The starting design was a 115-residue nanobody that sat with all three CDRs against the bacterial nucleoid-associated protein HKN46_06690, or possibly one domain of it.

Target sequence: MGMRPQDMQRLMQQAQQMQAQLQSAQAELATQEFTGSAGGGVVTATVLGSGKVVSVSIDPSVIDPEDPEMLGDLVTAAVNAAIDNASSAAESQMGGLTDGLDLGGLLG

Starting nanobody sequence: EVQLVESGGGLVQAGESLRLSCAASGSSSRFFEMGWYRQPPGKQREGVAAIYGKSRTTYAESVKGRFAISKANAKNTVYLQMNSLRPEDTAVYYCKVENRSGDYWGQGTQVTVSS

Co-folded model of the target and the binder:
């Protein structure tokens, strides 16, 4: 028996605070917009942190009825880039939150 | 692994021409973009010209009518013909190609246009 009652209360408060911060961060990310592009900007995509695609903007110069596969590839690349940017932002926010919390006593 | 070999840069007088080439190797996926970007001294990299797919081309306004982009599909090679060169065209020119796996950049080739 190595844990005192005040240590348990501190642990519970830290866990509750971390959970609240993570929920707040997820809510902010879910509505935040992230962009990605392909072809040097001829196709851009906007997604929310939730993963929902908001829009895709296509430069008319790359719309070729004789080559629809190219446009499909460009759009796919732009959307995936936007999703990757959203994922990177989520990872950065998660890292910042966990770095700011004392997890050593909890996991020890 | 995609590799790009650029060539054709150098020092020229204003009004002269240069032809850049860039040979791409090491990819099994089709490139949907092949093109050229440049970085003037002390400025950000900017697009110059690109070919999308078979024949769709784009040009920066500052080079329209002077530069021409073309490609040799069998060699996976893109060319930039630069005519009527001006001192403002002085930059490091980068070949760029892009497919669904990502974009790939050459090492850059210096173009210097003296007045």
């Amino acid at each position: 028996m190595g844990m005192r009652p005040q240590d348990m209360q501190r642990l519970m408060q830290q866990a509750q605070q971390m959970q609240a911060q993570l929920q707040s961060a997820q809510a902010e990310l879910a509505t935040q917009e992230f962009t990605g592009s392909a072809g040097g900007g001829v196709v851009t995509a906007t997604v929310l942190g939730s993963g929902k695609v908001v829009s895709v903007s296509i430069d008319p110069s790359v719309i070729d009825p004789e080559d629809p596969e190219m446009l499909g590839d460009l759009v796919t690349a732009a959307v995936n880039a936007a999703i990757d940017n959203a994922s990177s932002a989520a990872e950065s926010q998660m890292g910042g939150l966990t770095d700011g919390l004392d997890l050593g006593g909890l996991l020890g | 692994e995609v590799q790009l070999v650029e060539s054709g840069g150098g020092l020229v007088q204003a009004g002269e021409s240069l032809r850049l080439s860039c040979a791409a190797s090491g990819s099994s996926s089709r490139f949907f973009e092949m093109g050229w970007y440049r970085q003037p001294p002390g400025k950000q990299r900017e697009g110059v010209a690109a070919i999308y797919g078979k024949s769709r081309t784009t040009y920066a306004e500052s080079v329209k009518g002077r530069f021409a982009i073309s490609k040799a599909n069998a060699k996976n090679t893109v060319y930039l013909q630069m005519n009527s060169l001006r001192p403002e065209d002085t930059a490091v020119y980068y070949c760029k190609v892009e497919n669904r796996s990502g974009d790939y950049w050459g090492q850059g080739t210096q173009v210097t246009v003296s007045s």

Residues are numbered sequentially along each chain, without an antibody scheme. All structures and binding outcomes were computed rather than measured.

In CDR1, R30 formed a salt bridge with target D67, F32 rested on helical target residues D73, L74 and A77, and E33 lay against target G39. In CDR2, Y52 hydrogen-bonded to the target's G39 backbone and contacted its G39, V42, V62 and M70, while R56 paired with target D64. In CDR3, E98 lay on target A38 and also hydrogen-bonded to the G39 backbone.

The first design was E33→F/T58→K/R100→V. While E33 contacted target G39, T58 only grazed target S61, and R100 only grazed target D73. The variant showed better predicted binding and became the current lead. F33 stayed on G39, K58 formed a salt bridge with target D59, and V100 settled against D73. Binder R30 switched from target D67 to E69 and D73. Added charge pairing and closer packing may both have helped, but no replacement could be credited individually.

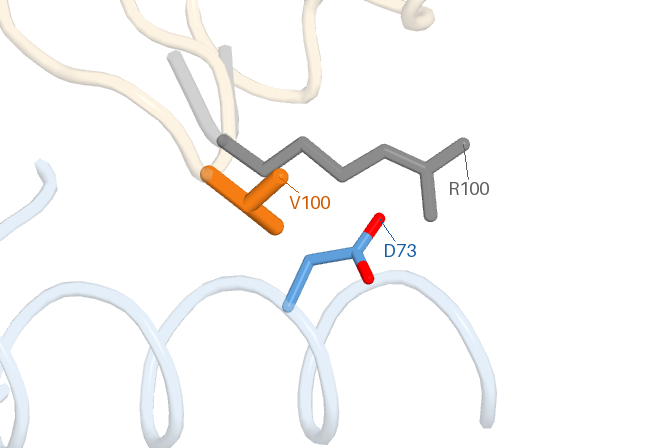
R100→V beside target D73, with the old side chain in gray, the new one in orange and target residues in blue. The close-ups each come from a single predicted structure, whose polar contacts are dashed; the text counts only contacts that most of the models share.

R56→I/K58→I removed two CDR2 charges: R56 had paired with target D64 and hydrogen-bonded to the target's I63 backbone, and K58 had paired with target D59. For this variant, the modelled interface bound about as well, and the lead was unchanged. I56 lay against target S61, V62 and D64, whereas I58 merely brushed S61. New packing may have offset the lost salt bridges.

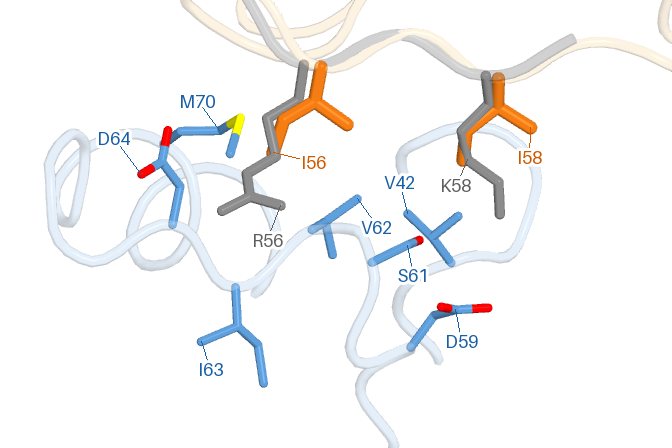
R56→I/K58→I among target D59, S61, V62, I63 and D64.

F32→E/G53→R/K58→A altered the ring on target D73, L74 and A77, a glycine scarcely touching target D67 and M70, and the lysine paired with target D59. The variant's predicted affinity fell sharply, and it was dropped. No reliable binding arrangement emerged, so its contacts could not be read. A glutamate near acidic D73 and nonpolar L74 was one plausible liability among the three.

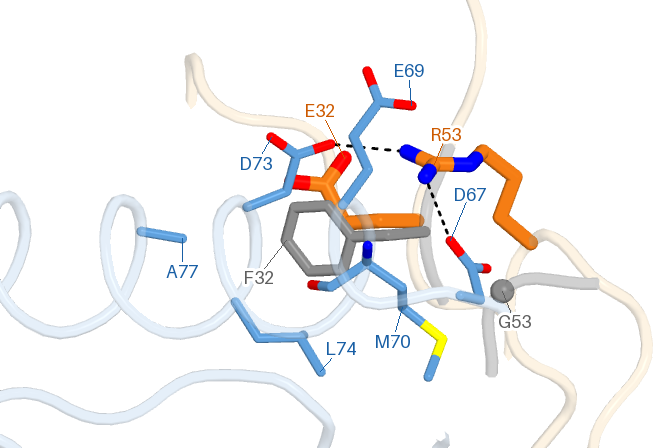
F32→E/G53→R near target D67, M70, D73, L74 and A77.

R30→N replaced the CDR1 arginine that formed salt bridges with target E69 and D73 and a hydrogen bond to the E69 backbone. The variant showed essentially unchanged predicted binding and was not adopted. N30 made no lasting contact with the target. The arginine's bonds therefore seemed to add little overall, as is common for salt bridges that compete with water.

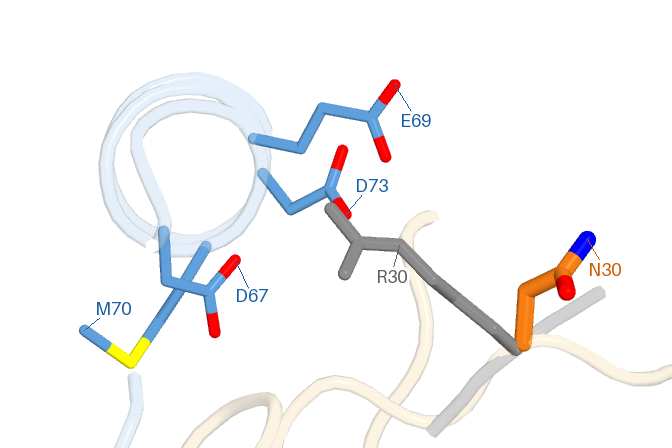
R30→N near target D67, E69, M70 and D73.

F32→G removed the side chain covering target D73, L74 and A77. For this variant, the interface was predicted to bind much as before, and the lead was kept. G32 barely reached D73 and L74. Binder V100 gained a backbone hydrogen bond to target N80, while R30 lost its bond to the target's E69 backbone. Despite its contacts, the large ring appeared dispensable.

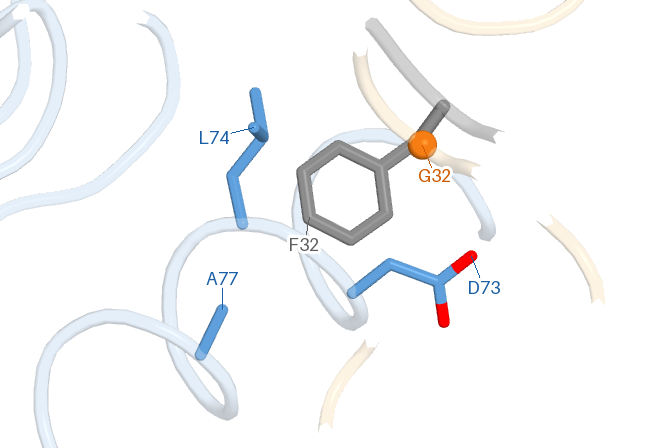
F32→G beside target D73, L74 and A77.

F33→Y added a hydroxyl to the CDR1 ring lying on target G39. The variant's predicted affinity was roughly maintained, so the lead retained F33. Y33 rested on the same glycine and gained no hydrogen bond. Glycine leaves its backbone exposed to a flat ring, which either residue could presumably supply.

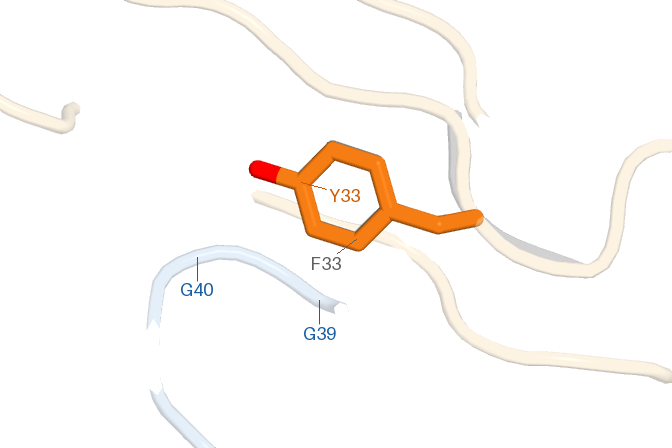
F33→Y beside target G39 and G40.

R30→P/F32→M/E98→R changed the arginine paired with target E69 and D73, the ring on the target helix, and the glutamate that contacted target A38 and the G39 backbone. The variant showed far poorer predicted binding and was set aside. The model could not place it on the target with confidence. Since the side chains of R30 and F32 had each been dispensable, charge reversal at 98 or a proline constraint on CDR1 were reasonable suspects, though neither was isolated.

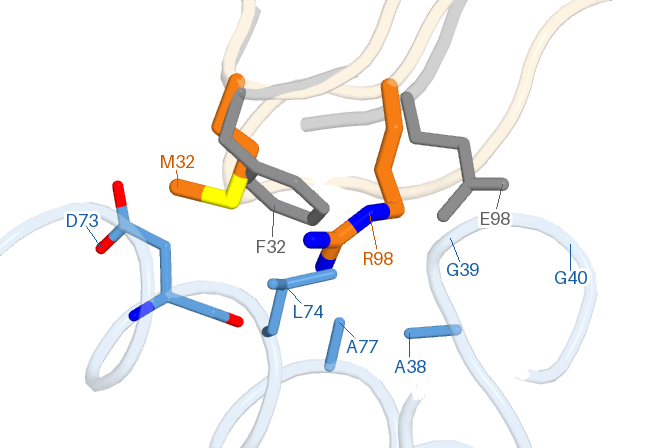
E98→R/F32→M laid onto the earlier design's pose, near target A38, G39, D73, L74 and A77.

S101→L replaced a CDR3 serine that had no persistent target contact. For this variant, the modelled interface bound better, making it the current lead. L101 had no persistent contact either, but its neighbour V100 gained a backbone hydrogen bond to target N80. The leucine may have influenced the loop's shape. However, the same bond had appeared with F32→G without benefit, so the contacts did not fully explain the gain.

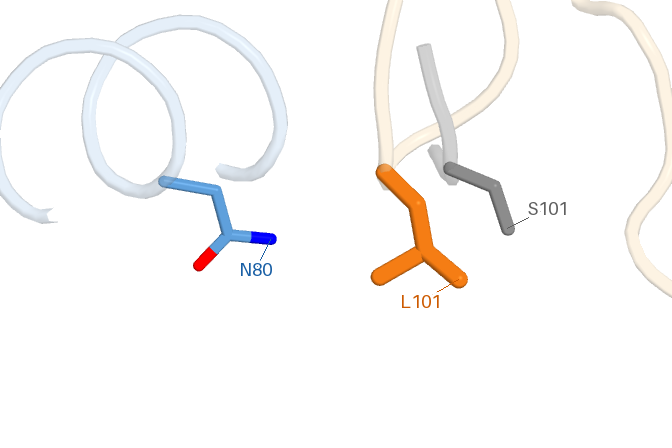
S101→L with target N80.

F32→A/R56→I replaced the ring on target D73, L74 and A77, together with the arginine that paired with target D64 and, in this lead, hydrogen-bonded to the target's S61 backbone. The variant's predicted affinity increased, and it took over as the current lead. A32 contacted target M70 and L74, and I56 lay on target V62 and D64. Compact nonpolar side chains probably fitted these surfaces well. Neither replacement was tested alone, and I56 had earlier given no net gain alongside I58.

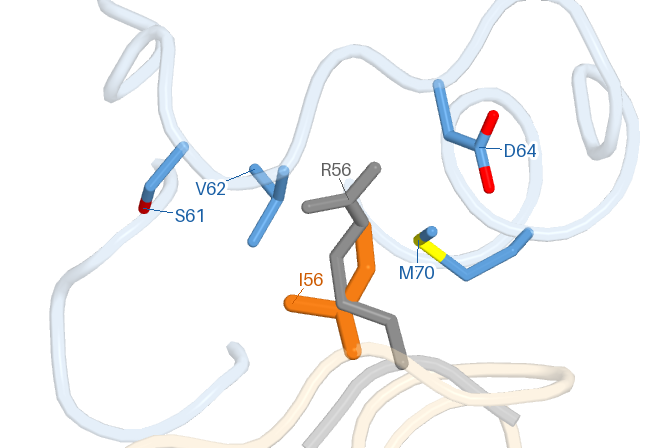
R56→I near target S61, V62, D64 and M70.

F33→M/Y52→L exchanged two aromatic residues for aliphatic ones. F33 had covered target G39, and Y52 had hydrogen-bonded to its backbone while also touching target V42, V62 and M70. The variant showed poorer predicted binding and was not kept. M33 still met G39, but L52 reached only G39 and V42 and made no hydrogen bond. Binder A32 and I56 also shifted partners. Losing the tyrosine's reach and bond was a likely cause, although M33 may have contributed.

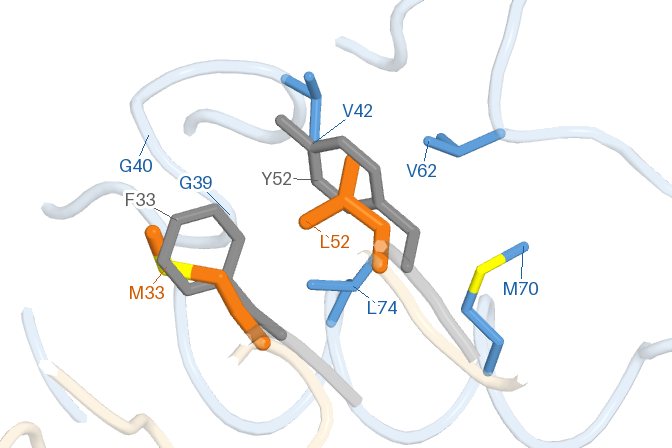
Y52→L/F33→M among target G39, V42, V62, M70 and L74.

A32→G/G53→Y/I56→L altered the alanine on target M70 and L74, the glycine skimming target D67 and M70, and the isoleucine on target V62 and D64. For this variant, the interface was predicted to bind worse, and the lead stood. Y53 contacted target D67, E69 and M70 and hydrogen-bonded to E69, but G32 lost steady contact and L56 only brushed target S61 and V62. Binder K54 lost its hydrogen bonds to target E66 and D67, and K58 its salt bridge to target D59. The tyrosine may have gained its contacts by displacing the rest of CDR2.

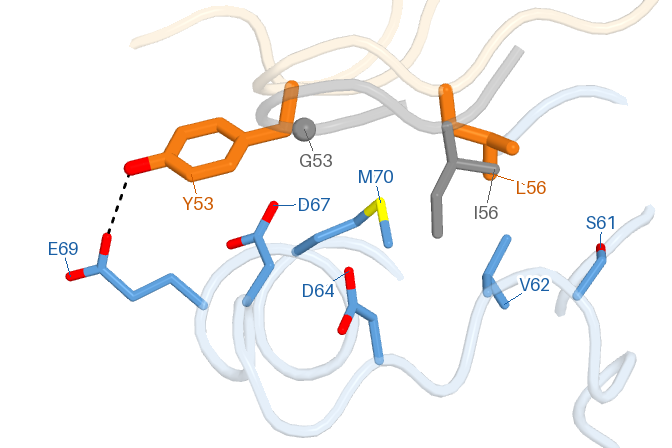
G53→Y/I56→L near target S61, V62, D64, D67, E69 and M70.

F33→V/I56→P/V100→I changed one residue in each CDR. F33 had rested on target G39, I56 on target V62 and D64, and V100 on target D73 and T76, with its backbone bonded to target N80. The variant's predicted affinity decreased greatly, and it was discarded. All three new residues kept those contacts, and V33 added target L74, although binder A32 lost target M70 and E98 lost target A38. These modest shifts did not account for so large a drop; strain from the proline or loss of the ring at 33 remained possible.

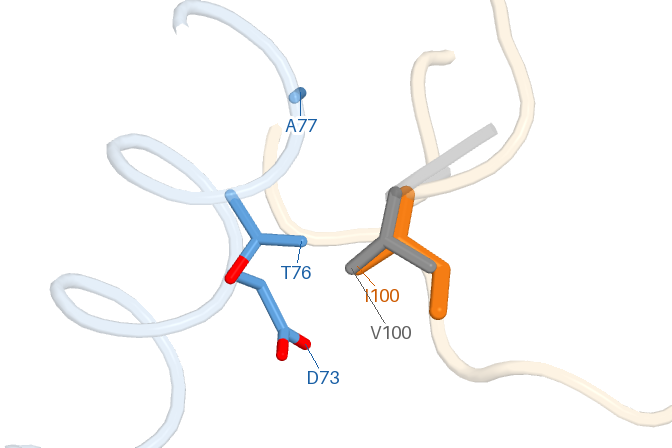
V100→I beside target D73, T76 and A77.

G53→R, on its own, put a long, charged side chain where glycine had hardly touched target D67 and M70. The variant showed weaker predicted binding, leaving the lead in place. R53 formed salt bridges with target D67 and D73 and lay against M70. However, binder A32 lost M70, K54 lost its backbone hydrogen bond to D67, and I56 lost target V62. As with tyrosine, bulk at 53 seemed to cost the neighbours more than it contributed.

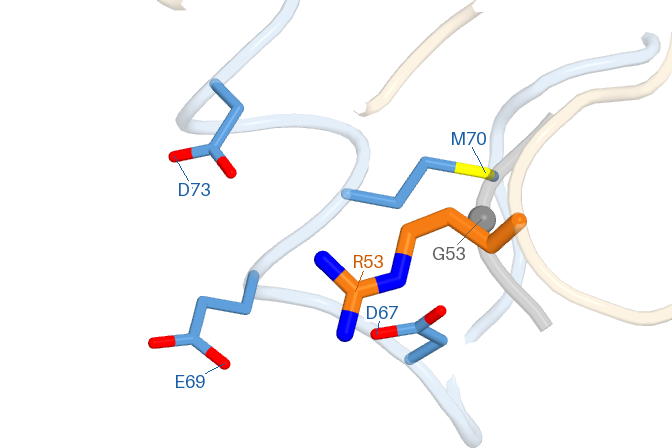
G53→R among target D67, E69, M70 and D73.

R30→D/A32→Y/V100→R replaced the arginine paired with target E69 and D73, the alanine on target M70 and L74, and the valine that contacted target D73, T76 and N80. For this variant, the modelled interface bound far worse, and it was not pursued. D30 made no stable contact, Y32 lay on D73 and L74, and R100 retained only D73. Binder K54 lost its hold on target E66 and D67. Repulsion between D30 and the acidic helix, along with added bulk at 32 and 100, may have unseated the loops.

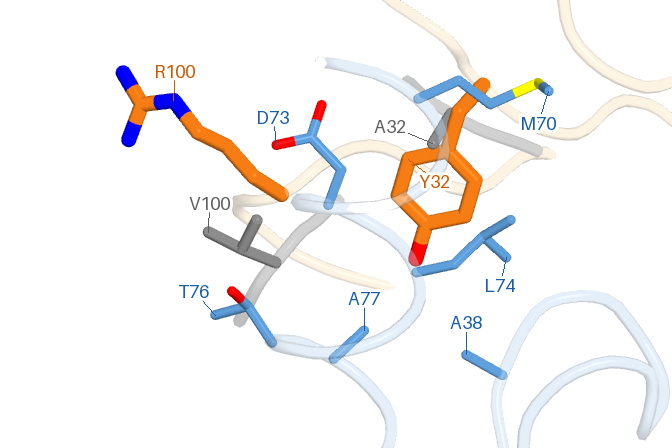
A32→Y/V100→R near target M70, D73, L74, T76 and A77.

A32→R/I56→L changed the nonpolar residues resting on target M70 and L74 and on target V62 and D64, respectively. The variant's predicted affinity decreased, and the lead was retained. R32 formed salt bridges with target D67, E69 and D73 and contacted M70, but no longer reached L74. L56 kept only V62, and binder R30 stopped packing against E69. The added charge pairs apparently did not repay the lost packing, though the two replacements could not be separated.

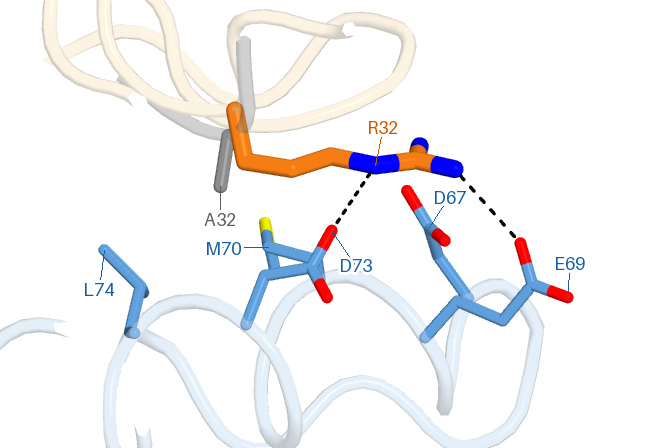
A32→R among target D67, E69, M70, D73 and L74.

Y52→V/K54→F replaced the tyrosine spanning target G39, V42, V62 and M70, and the lysine that lay on target D67 and hydrogen-bonded to it and to the E66 backbone. The variant showed much poorer predicted binding and was not carried forward. V52 touched only target V62 and L74, and F54 stayed against D67 without either hydrogen bond. Binder A32, I56 and K58 lost contacts too, suggesting that one or both of the original residues helped position CDR2.

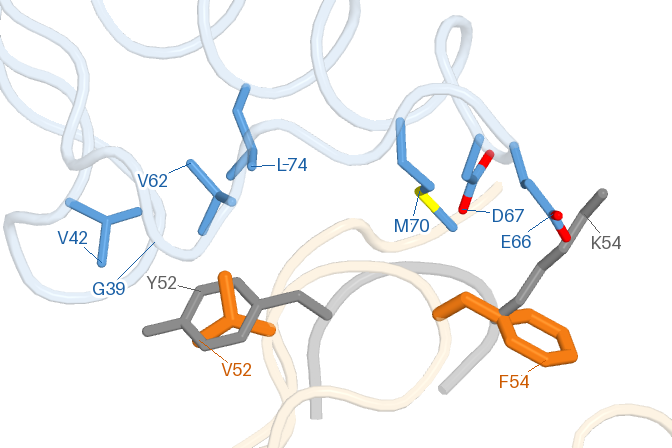
Y52→V/K54→F among target G39, V42, V62, E66, D67 and M70.

The best design overall was F32→A/E33→F/R56→I/T58→K/R100→V/S101→L. It was predicted to bind far better than the starting nanobody, with moderate confidence in the modelled interface.

Final nanobody sequence: EVQLVESGGGLVQAGESLRLSCAASGSSSRFAFMGWYRQPPGKQREGVAAIYGKSITKYAESVKGRFAISKANAKNTVYLQMNSLRPEDTAVYYCKVENVLGDYWGQGTQVTVSS

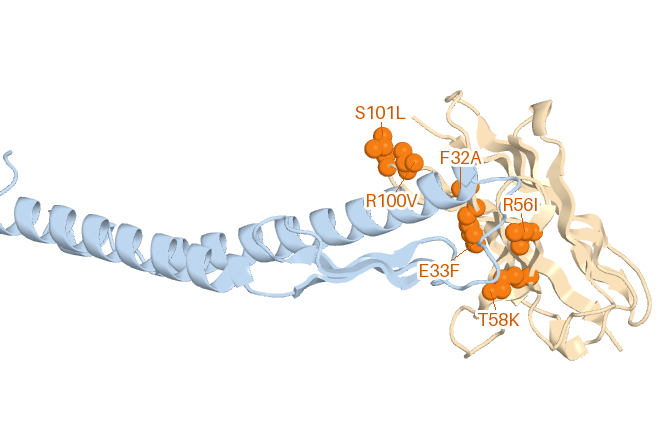
The whole final complex, with the target in pale blue, the binder in pale orange and side chains that differ from the start as orange spheres.

Against this target, the predictions favored close packing on a nonpolar patch bordered by acidic residues. At the centre, they favored tyrosine at binder position 52, spanning target V42, V62 and M70 and bonding to the G39 backbone, with an aromatic ring at 33 and glutamate at 98 also meeting G39. Compact nonpolar residues suited the surrounding surface: alanine at 32 on target M70 and L74, isoleucine at 56 on target V62 and D64, and valine at 100 on target D73 and T76. Lysines at 54 and 58 engaged the target's acidic loop, and leucine at 101 helped without steady contact. Several of these preferences rested on combined replacements and were less certain than those for leucine at 101 and glycine at 53.

The predictions disfavored bulk at 53 and, in combination with other changes, smaller aliphatic residues at 52, leucine at 56, and prolines or acidic residues at the positions tried near the acidic surface. Salt bridges alone were a poor guide: those of binder R30 were dispensable, and designs that gained them through arginine at 32 or 53 lost packing elsewhere and were predicted to bind worse.